# Mutating a minibinder against a Hymenobacter DUF4279 protein

The target was a DUF4279 domain-containing protein from Hymenobacter: MEPNKLPDFIDYFRQLATANLALGGSFVHGAAGRILAGSRSGIEYPCLWLETPTLAFEEKDGTAPLGKRRCAWVVLQKVPTDDYEAQDAGWAQAEHLALQVLSRMLRDRKRRRFHFTLNANPLEPVATLTVDNEIGFRLEFELEQYVPDLAYDPALWAPDTL

The starting design was an 87-residue minibinder: REVIASIDLRQPSGLGITLTFYDDGSATVEALNPNDTAEILETEVVSPDEMTAIIEFNGEEYLAILQRIGEEEGFWMLRMRYRRRRR

The predicted pose of the binder on its target:
């Protein structure tokens, strides 16, 4: 079944990072401030950074809107600034690891455990401008799903006035 | 004009550049190897948190996307996408 709620979506990737031997459970979800804080507080590299997905709605005639989650993750590696050989090795390691993360997602999709579309999005090389030199690869993907929390709950609302 | 981000990039694809973005939305690029060529073809300020540049490096086009990932000064992420030419 698909992770229709944000906590379940985050847990899928947290468990993926835990299962991957190179990541060893190194996982961050959220805004870049968490990456900055983690880098200074001893985040393990390589790490999987899951950006908070956006949720867009597609309206249809007379039916509840479908949700499209626009998602991205980044595999980050820390590299020294003045060692070109170590930087090249870091890029190669990050690319290999990012491809394995995608490979696991594709396996889970084939097994109907996780549905997503790639929409021809590339695996993007990235670098962050922090006090620690971080490089890696970013993948955007999309989920189309029903949004269970869009179901109206009258208990959360004051009664209508007639 | 003030520099908002400057990055030296060496990538597995062979791309090797210094890329600088300025607060007026302009960008400059310089190849790390003097035998390579690098040129800015186009820039765009997409939003206060996103700027783009189209770069030609050794005849190949790249889309550089500079994205603010935090409220702190200098907390940006550079994303690079290869753009295929029709030739």

The site centred on a strand edge, where target P125, A127 and L129 made backbone hydrogen bonds with M80, L78 and W76 of binder strand 7. Nearby lay the target's charged E124, R138 and E140. Helical parts of the target completed the site, with A32 and L36 facing binder strands 6 and 7, and Y84, D88 and W91 facing strand 1.

All structures and effects described here were computed, not measured experimentally. Each mutation was made on the binder, in the best design so far.

## 1. R81M

With R81M on binder strand 7, predicted affinity decreased relative to the starting design. The arginine had rested against target P122 and E124 and formed salt bridges with E124 and E140. The mutant could not be placed reliably, but neutral methionine cannot form those bridges, which probably outweighed any relief from repulsion by target R138.

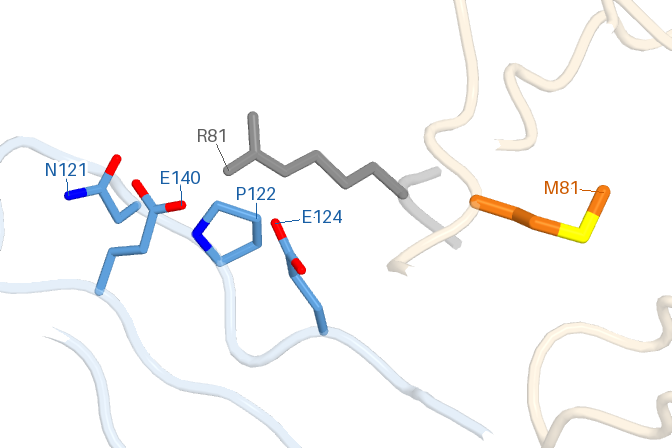
R81M, with the old side chain in gray, the new one in orange and target N121, P122, E124 and E140 in blue. The close-ups each come from a single predicted structure, whose polar contacts are dashed; a bond that most other predictions lack is treated as absent in the text.

## 2. R79W

Per the model, R79W on strand 7 probably lowered affinity for the target. R79 had lain against target E124, V126 and R138, pairing its charge with E124 and E140. The tryptophan's contacts remained uncertain, though a large neutral ring seemed a poor substitute beside these carboxylates.

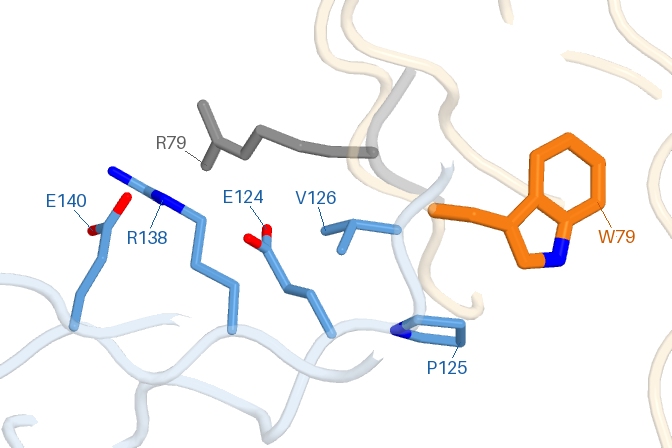
R79W laid onto the earlier design's pose, with target E124, V126, R138 and E140.

## 3. I69K

As a result of I69K on strand 6, predicted affinity was gained. Isoleucine had touched target A32, whereas lysine lay against W49 and formed a salt bridge with E51, apparently worth the approach to positive R138. Binder F75 and M77 also picked up packing on target I35 and T128, respectively. I69K was carried forward.

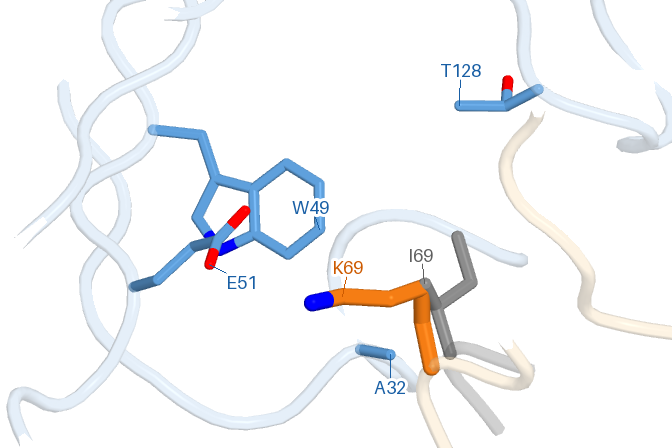
I69K beside target A32, W49, E51 and T128.

## 4. F75H

The F75H mutant showed much poorer predicted binding than the I69K design. This strand 7 phenylalanine had nestled among target A32, I35, L36, T128 and T130. No dependable complex emerged with histidine, whose polar ring would presumably be costly to strip of water in such a largely nonpolar patch.

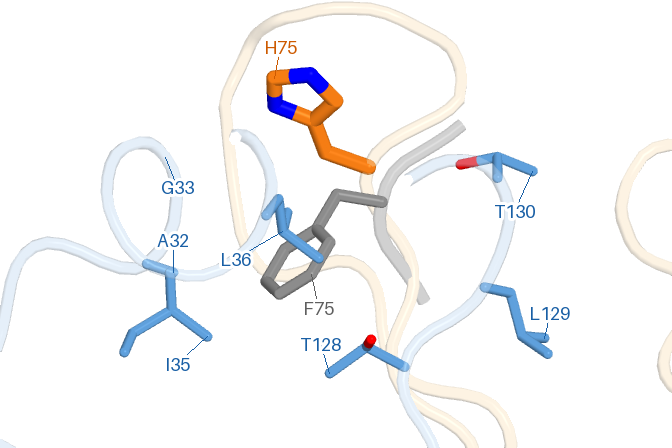
F75H among target A32, I35, L36, T128 and T130.

## 5. L9K

Set against the best design so far, L9K was predicted to be a far weaker binder. L9, on strand 1, had leaned on the indole of target W91. The mutant's binding mode was unresolved, but a likely cost was bringing a charged amine into a hydrophobic contact.

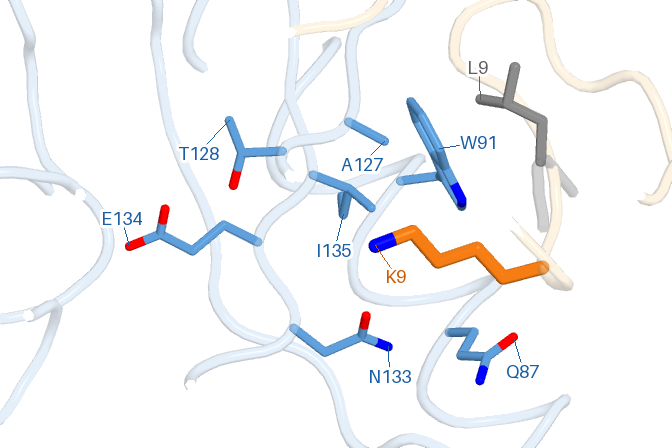
L9K laid onto the earlier design's pose, with target residues including Q87, W91, A127 and T128.

## 6. G70K

With the I69K design as the baseline, G70K on strand 6 lowered computed affinity. Glycine had only grazed target A32, and lysine merely brushed A31, finding no charged partner. Binder K69 gained contact with target A32, while binder M77 lost its packing on T128. These small shifts did not clearly explain the decline.

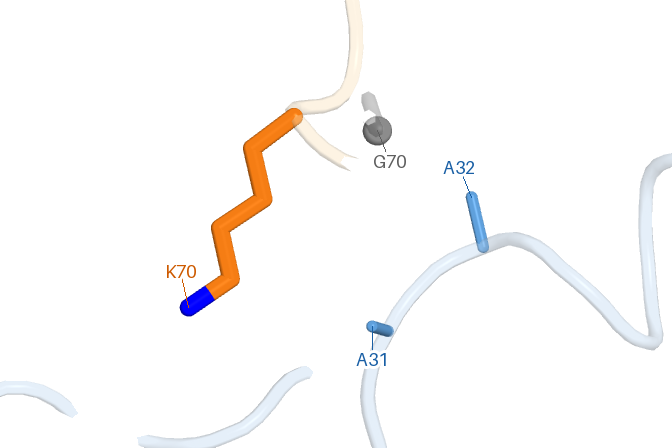
G70K near target A31 and A32.

## 7. R10G

With R10G on binder strand 1, predicted affinity fell sharply below the best design so far. Arginine had packed against target Y84 and formed a salt bridge with D88, while its backbone hydrogen-bonded to W91. The mutant gave no trustworthy arrangement. Glycine removed the side chain and may also have loosened the strand.

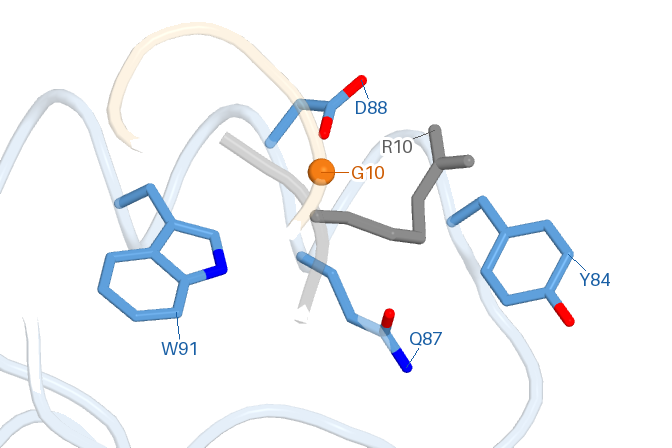
R10G with target Y84, Q87, D88 and W91.

## 8. R79Q

Per the model, R79Q probably lowered affinity a great deal, and the binder's position became uncertain. Glutamine can donate hydrogen bonds but lacks the charge that had tied this strand 7 residue to target E124 and E140. Polarity alone appeared insufficient here.

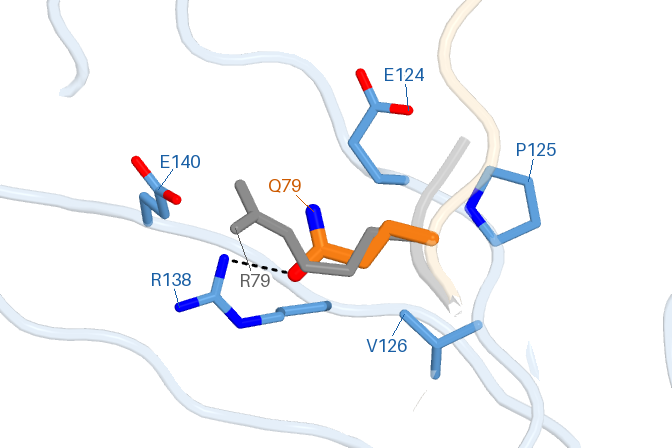
R79Q facing target E124, V126, R138 and E140.

## 9. R10L

As a result of R10L, much predicted affinity was lost. Leucine could in principle have replaced some of arginine's packing on target Y84, but not its salt bridge with D88. The complex was too uncertain to inspect. Since leucine suits strands, however, the result suggested that this position needed more than backbone stability.

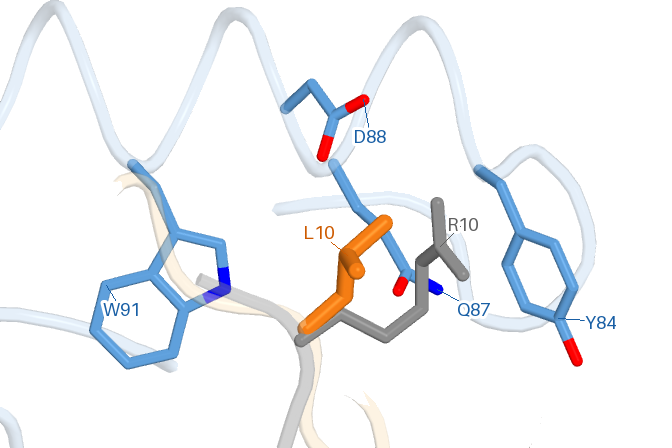
R10L alongside target Y84, Q87, D88 and W91.

## 10. F75A

The F75A mutant showed poorer modelled binding than the best design so far. Of the phenyl ring's broad footprint, alanine kept only target L36. Binder M77 also lost target T128, and new contacts from binder A5 to L129 and K69 to A32 evidently did not compensate. Alanine cost less than histidine had, suggesting that this patch tolerated missing bulk better than polarity.

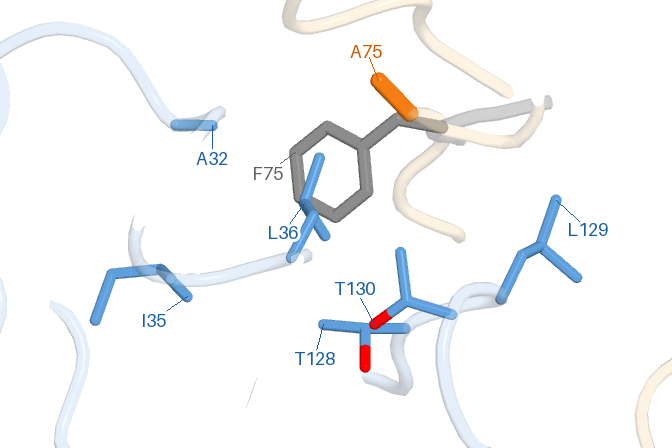
F75A with target A32, I35, L36, T128, L129 and T130.

## 11. Q11L

Set against the best design so far, Q11L on strand 1 was predicted to be a far stronger binder. Both side chains lay against target W91 and P125, so the partners had not changed. The gain probably came from chemistry: an indole and a proline ring offer hydrophobic surfaces, which leucine can cover without the cost of burying an amide. Q11L was kept alongside I69K.

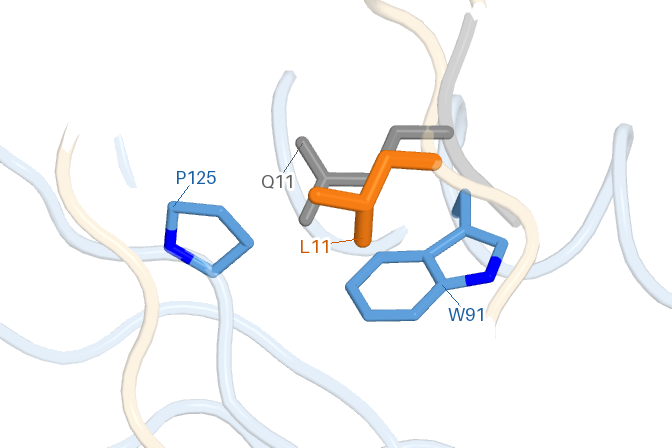
Q11L against target W91 and P125.

## 12. M80K

With the I69K/Q11L design as the baseline, M80K on strand 7 greatly lowered expected affinity. M80 had bonded to target P125 through its backbone, which lysine could also do, so that contact did not explain the loss. The mutant could not be positioned with confidence. Perhaps the charge disturbed the binder's own packing or the strand pairing.

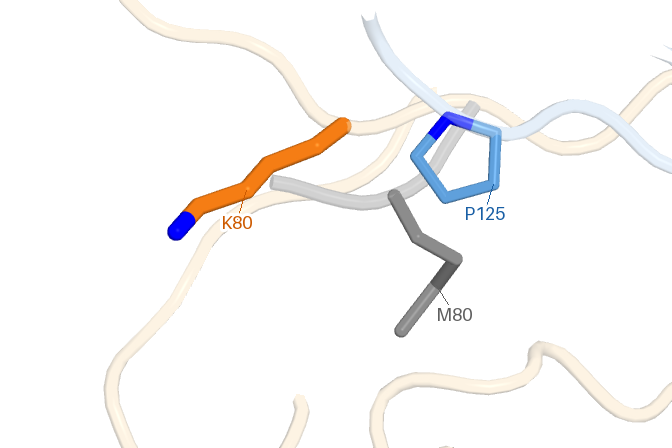
M80K next to target P125.

## 13. R10E

With R10E on the binder, predicted affinity decreased steeply relative to the best design so far. The backbone hydrogen bond to target W91 survived, but the packing on Y84 and salt bridge with D88 disappeared. Reversing the charge probably turned attraction to that aspartate into repulsion.

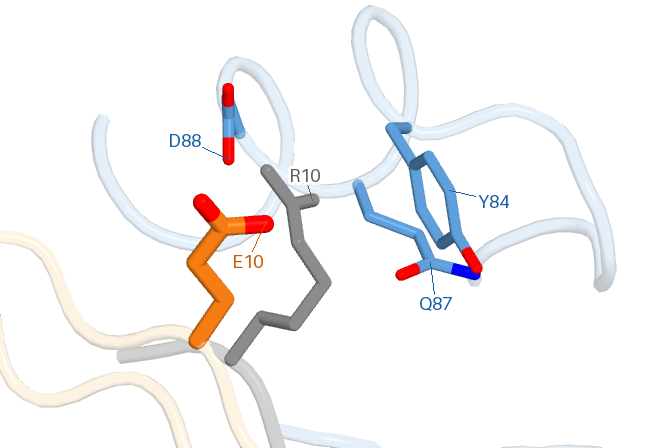
R10E near target Y84, Q87 and D88.

## 14. L78I

Per the model, L78I on strand 7 probably left affinity about where it was. Isoleucine preserved the backbone hydrogen bond with target A127 and added packing on L129, while binder P12 gained contact with target F137. Either hydrophobic isomer seemed to support the strand pairing, and the extra contacts brought no clear benefit. L78 was retained.

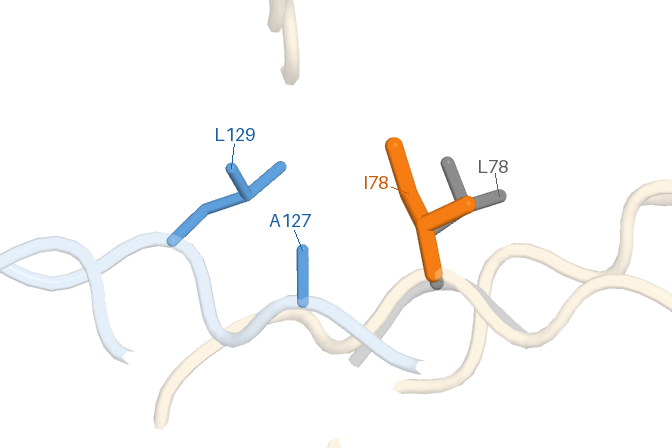
L78I with target A127 and L129.

## 15. R79A

As a result of R79A, computed affinity suffered a large loss. Alanine scarcely reached target E124, P125 and V126, and arginine's salt bridges with E124 and E140 were gone. Elsewhere, binder L9 lost target W91, R10 its bridge to D88, and F75 a contact with W49, although K69 gained A32. R79 thus appeared to help seat the wider interface.

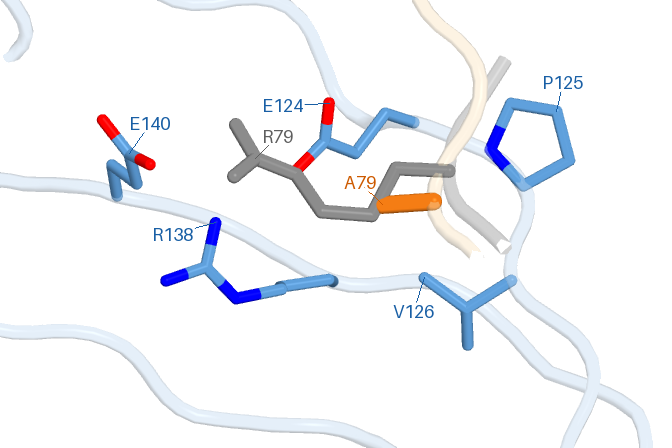
R79A beside target E124, P125, V126, R138 and E140.

## 16. G74V

The G74V mutant showed essentially unchanged predicted binding. From the loop before strand 7, glycine and valine alike only skimmed target L36, so the added hydrophobic surface probably had little to cover. Binder M77 gained contact with target W49 without evident benefit, and G74 stayed.

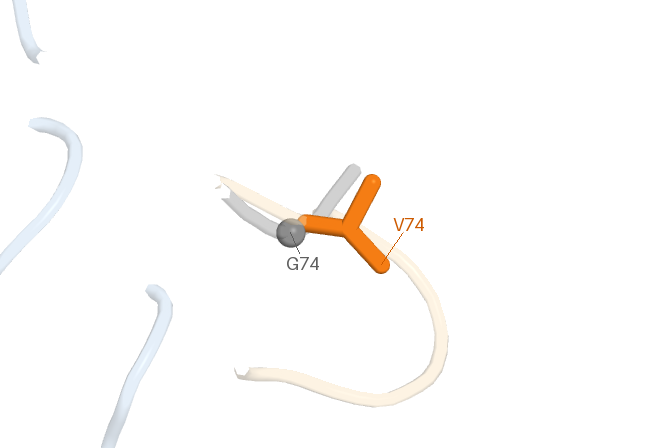
G74V, with no target residue close enough to be drawn.

## 17. L9F

Set against the best design so far, L9F on strand 1 was modelled as a stronger binder. Leucine had packed only on target W91, whereas phenylalanine also reached P125, V126 and A127, plausibly filling space between helix and strand. Binder R10 gained a hydrogen bond to the backbone of target Y84, and binder P12 settled against D88. L9F joined I69K and Q11L.

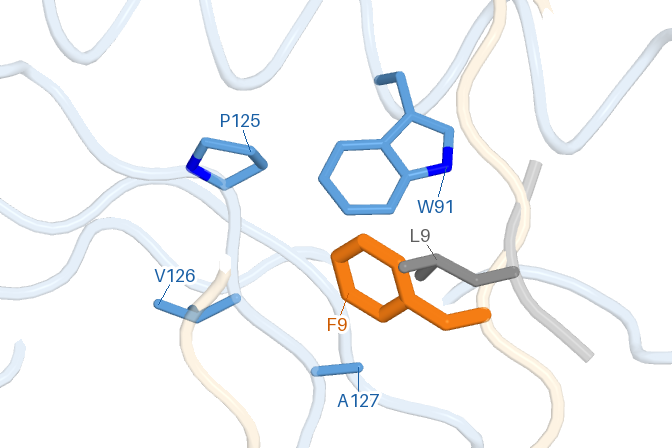
L9F among target W91, P125, V126 and A127.

## 18. R10N

With the design carrying L9F as the baseline, R10N lowered predicted affinity. Arginine's contacts with target Y84, Q87, D88 and W91 gave way to just a hydrogen bond with D88. Binder F9, P12 and K69 also lost packing on target A127, D88 and W49, respectively. The remaining bond may explain why asparagine cost less than glycine, leucine or glutamate, although those were tested in earlier designs.

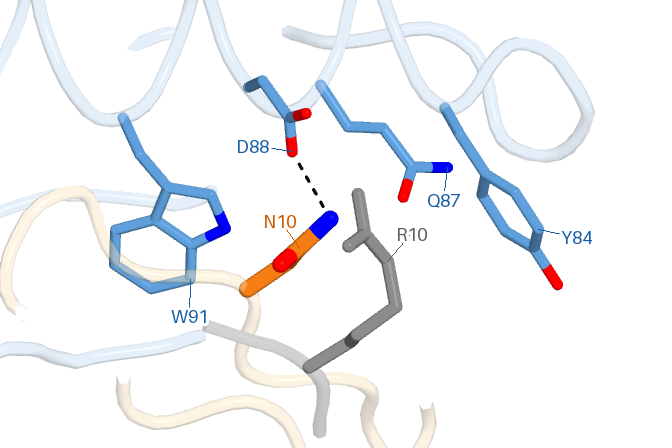
R10N with target Y84, Q87, D88 and W91.

## The final design

The best design overall combined L9F, Q11L and I69K and was predicted to bind far better than the start, in a confidently modelled complex.

Its sequence was: REVIASIDFRLPSGLGITLTFYDDGSATVEALNPNDTAEILETEVVSPDEMTAIIEFNGEEYLAILQRKGEEEGFWMLRMRYRRRRR

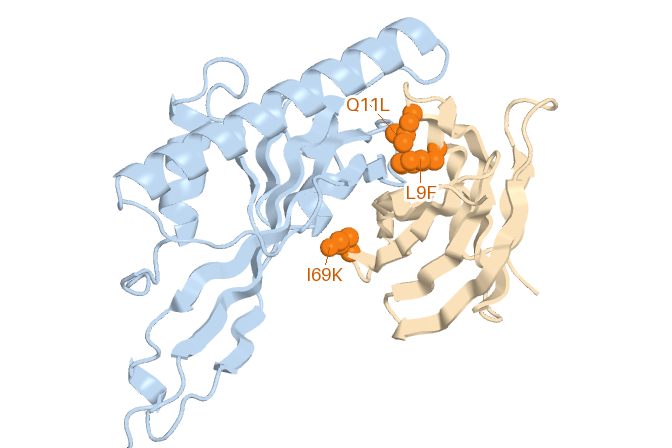
The whole final complex, with the target in pale blue, the binder in pale orange and the side chains that differ from the start as orange spheres.

## What this target wants from a binder

The predictions favored a strand paired through binder positions 76, 78 and 80 with target L129, A127 and P125, supported by hydrophobic packing. Phenylalanine at binder position 9 and especially leucine at 11 suited target W91 and P125, while phenylalanine at 75 suited the patch around A32, I35 and L36.

They also favored long, positive side chains wherever an acidic partner was in reach: binder R10 for target D88, K69 for E51, and R79 and R81 for E124 and E140.

Isoleucine at binder position 78 and valine at 74 were tolerated without predicted gain. The computed results argued against replacing the interface arginines, putting histidine or alanine at 75, or introducing lysine at 9, 70 or 80, where no acidic partner was evident.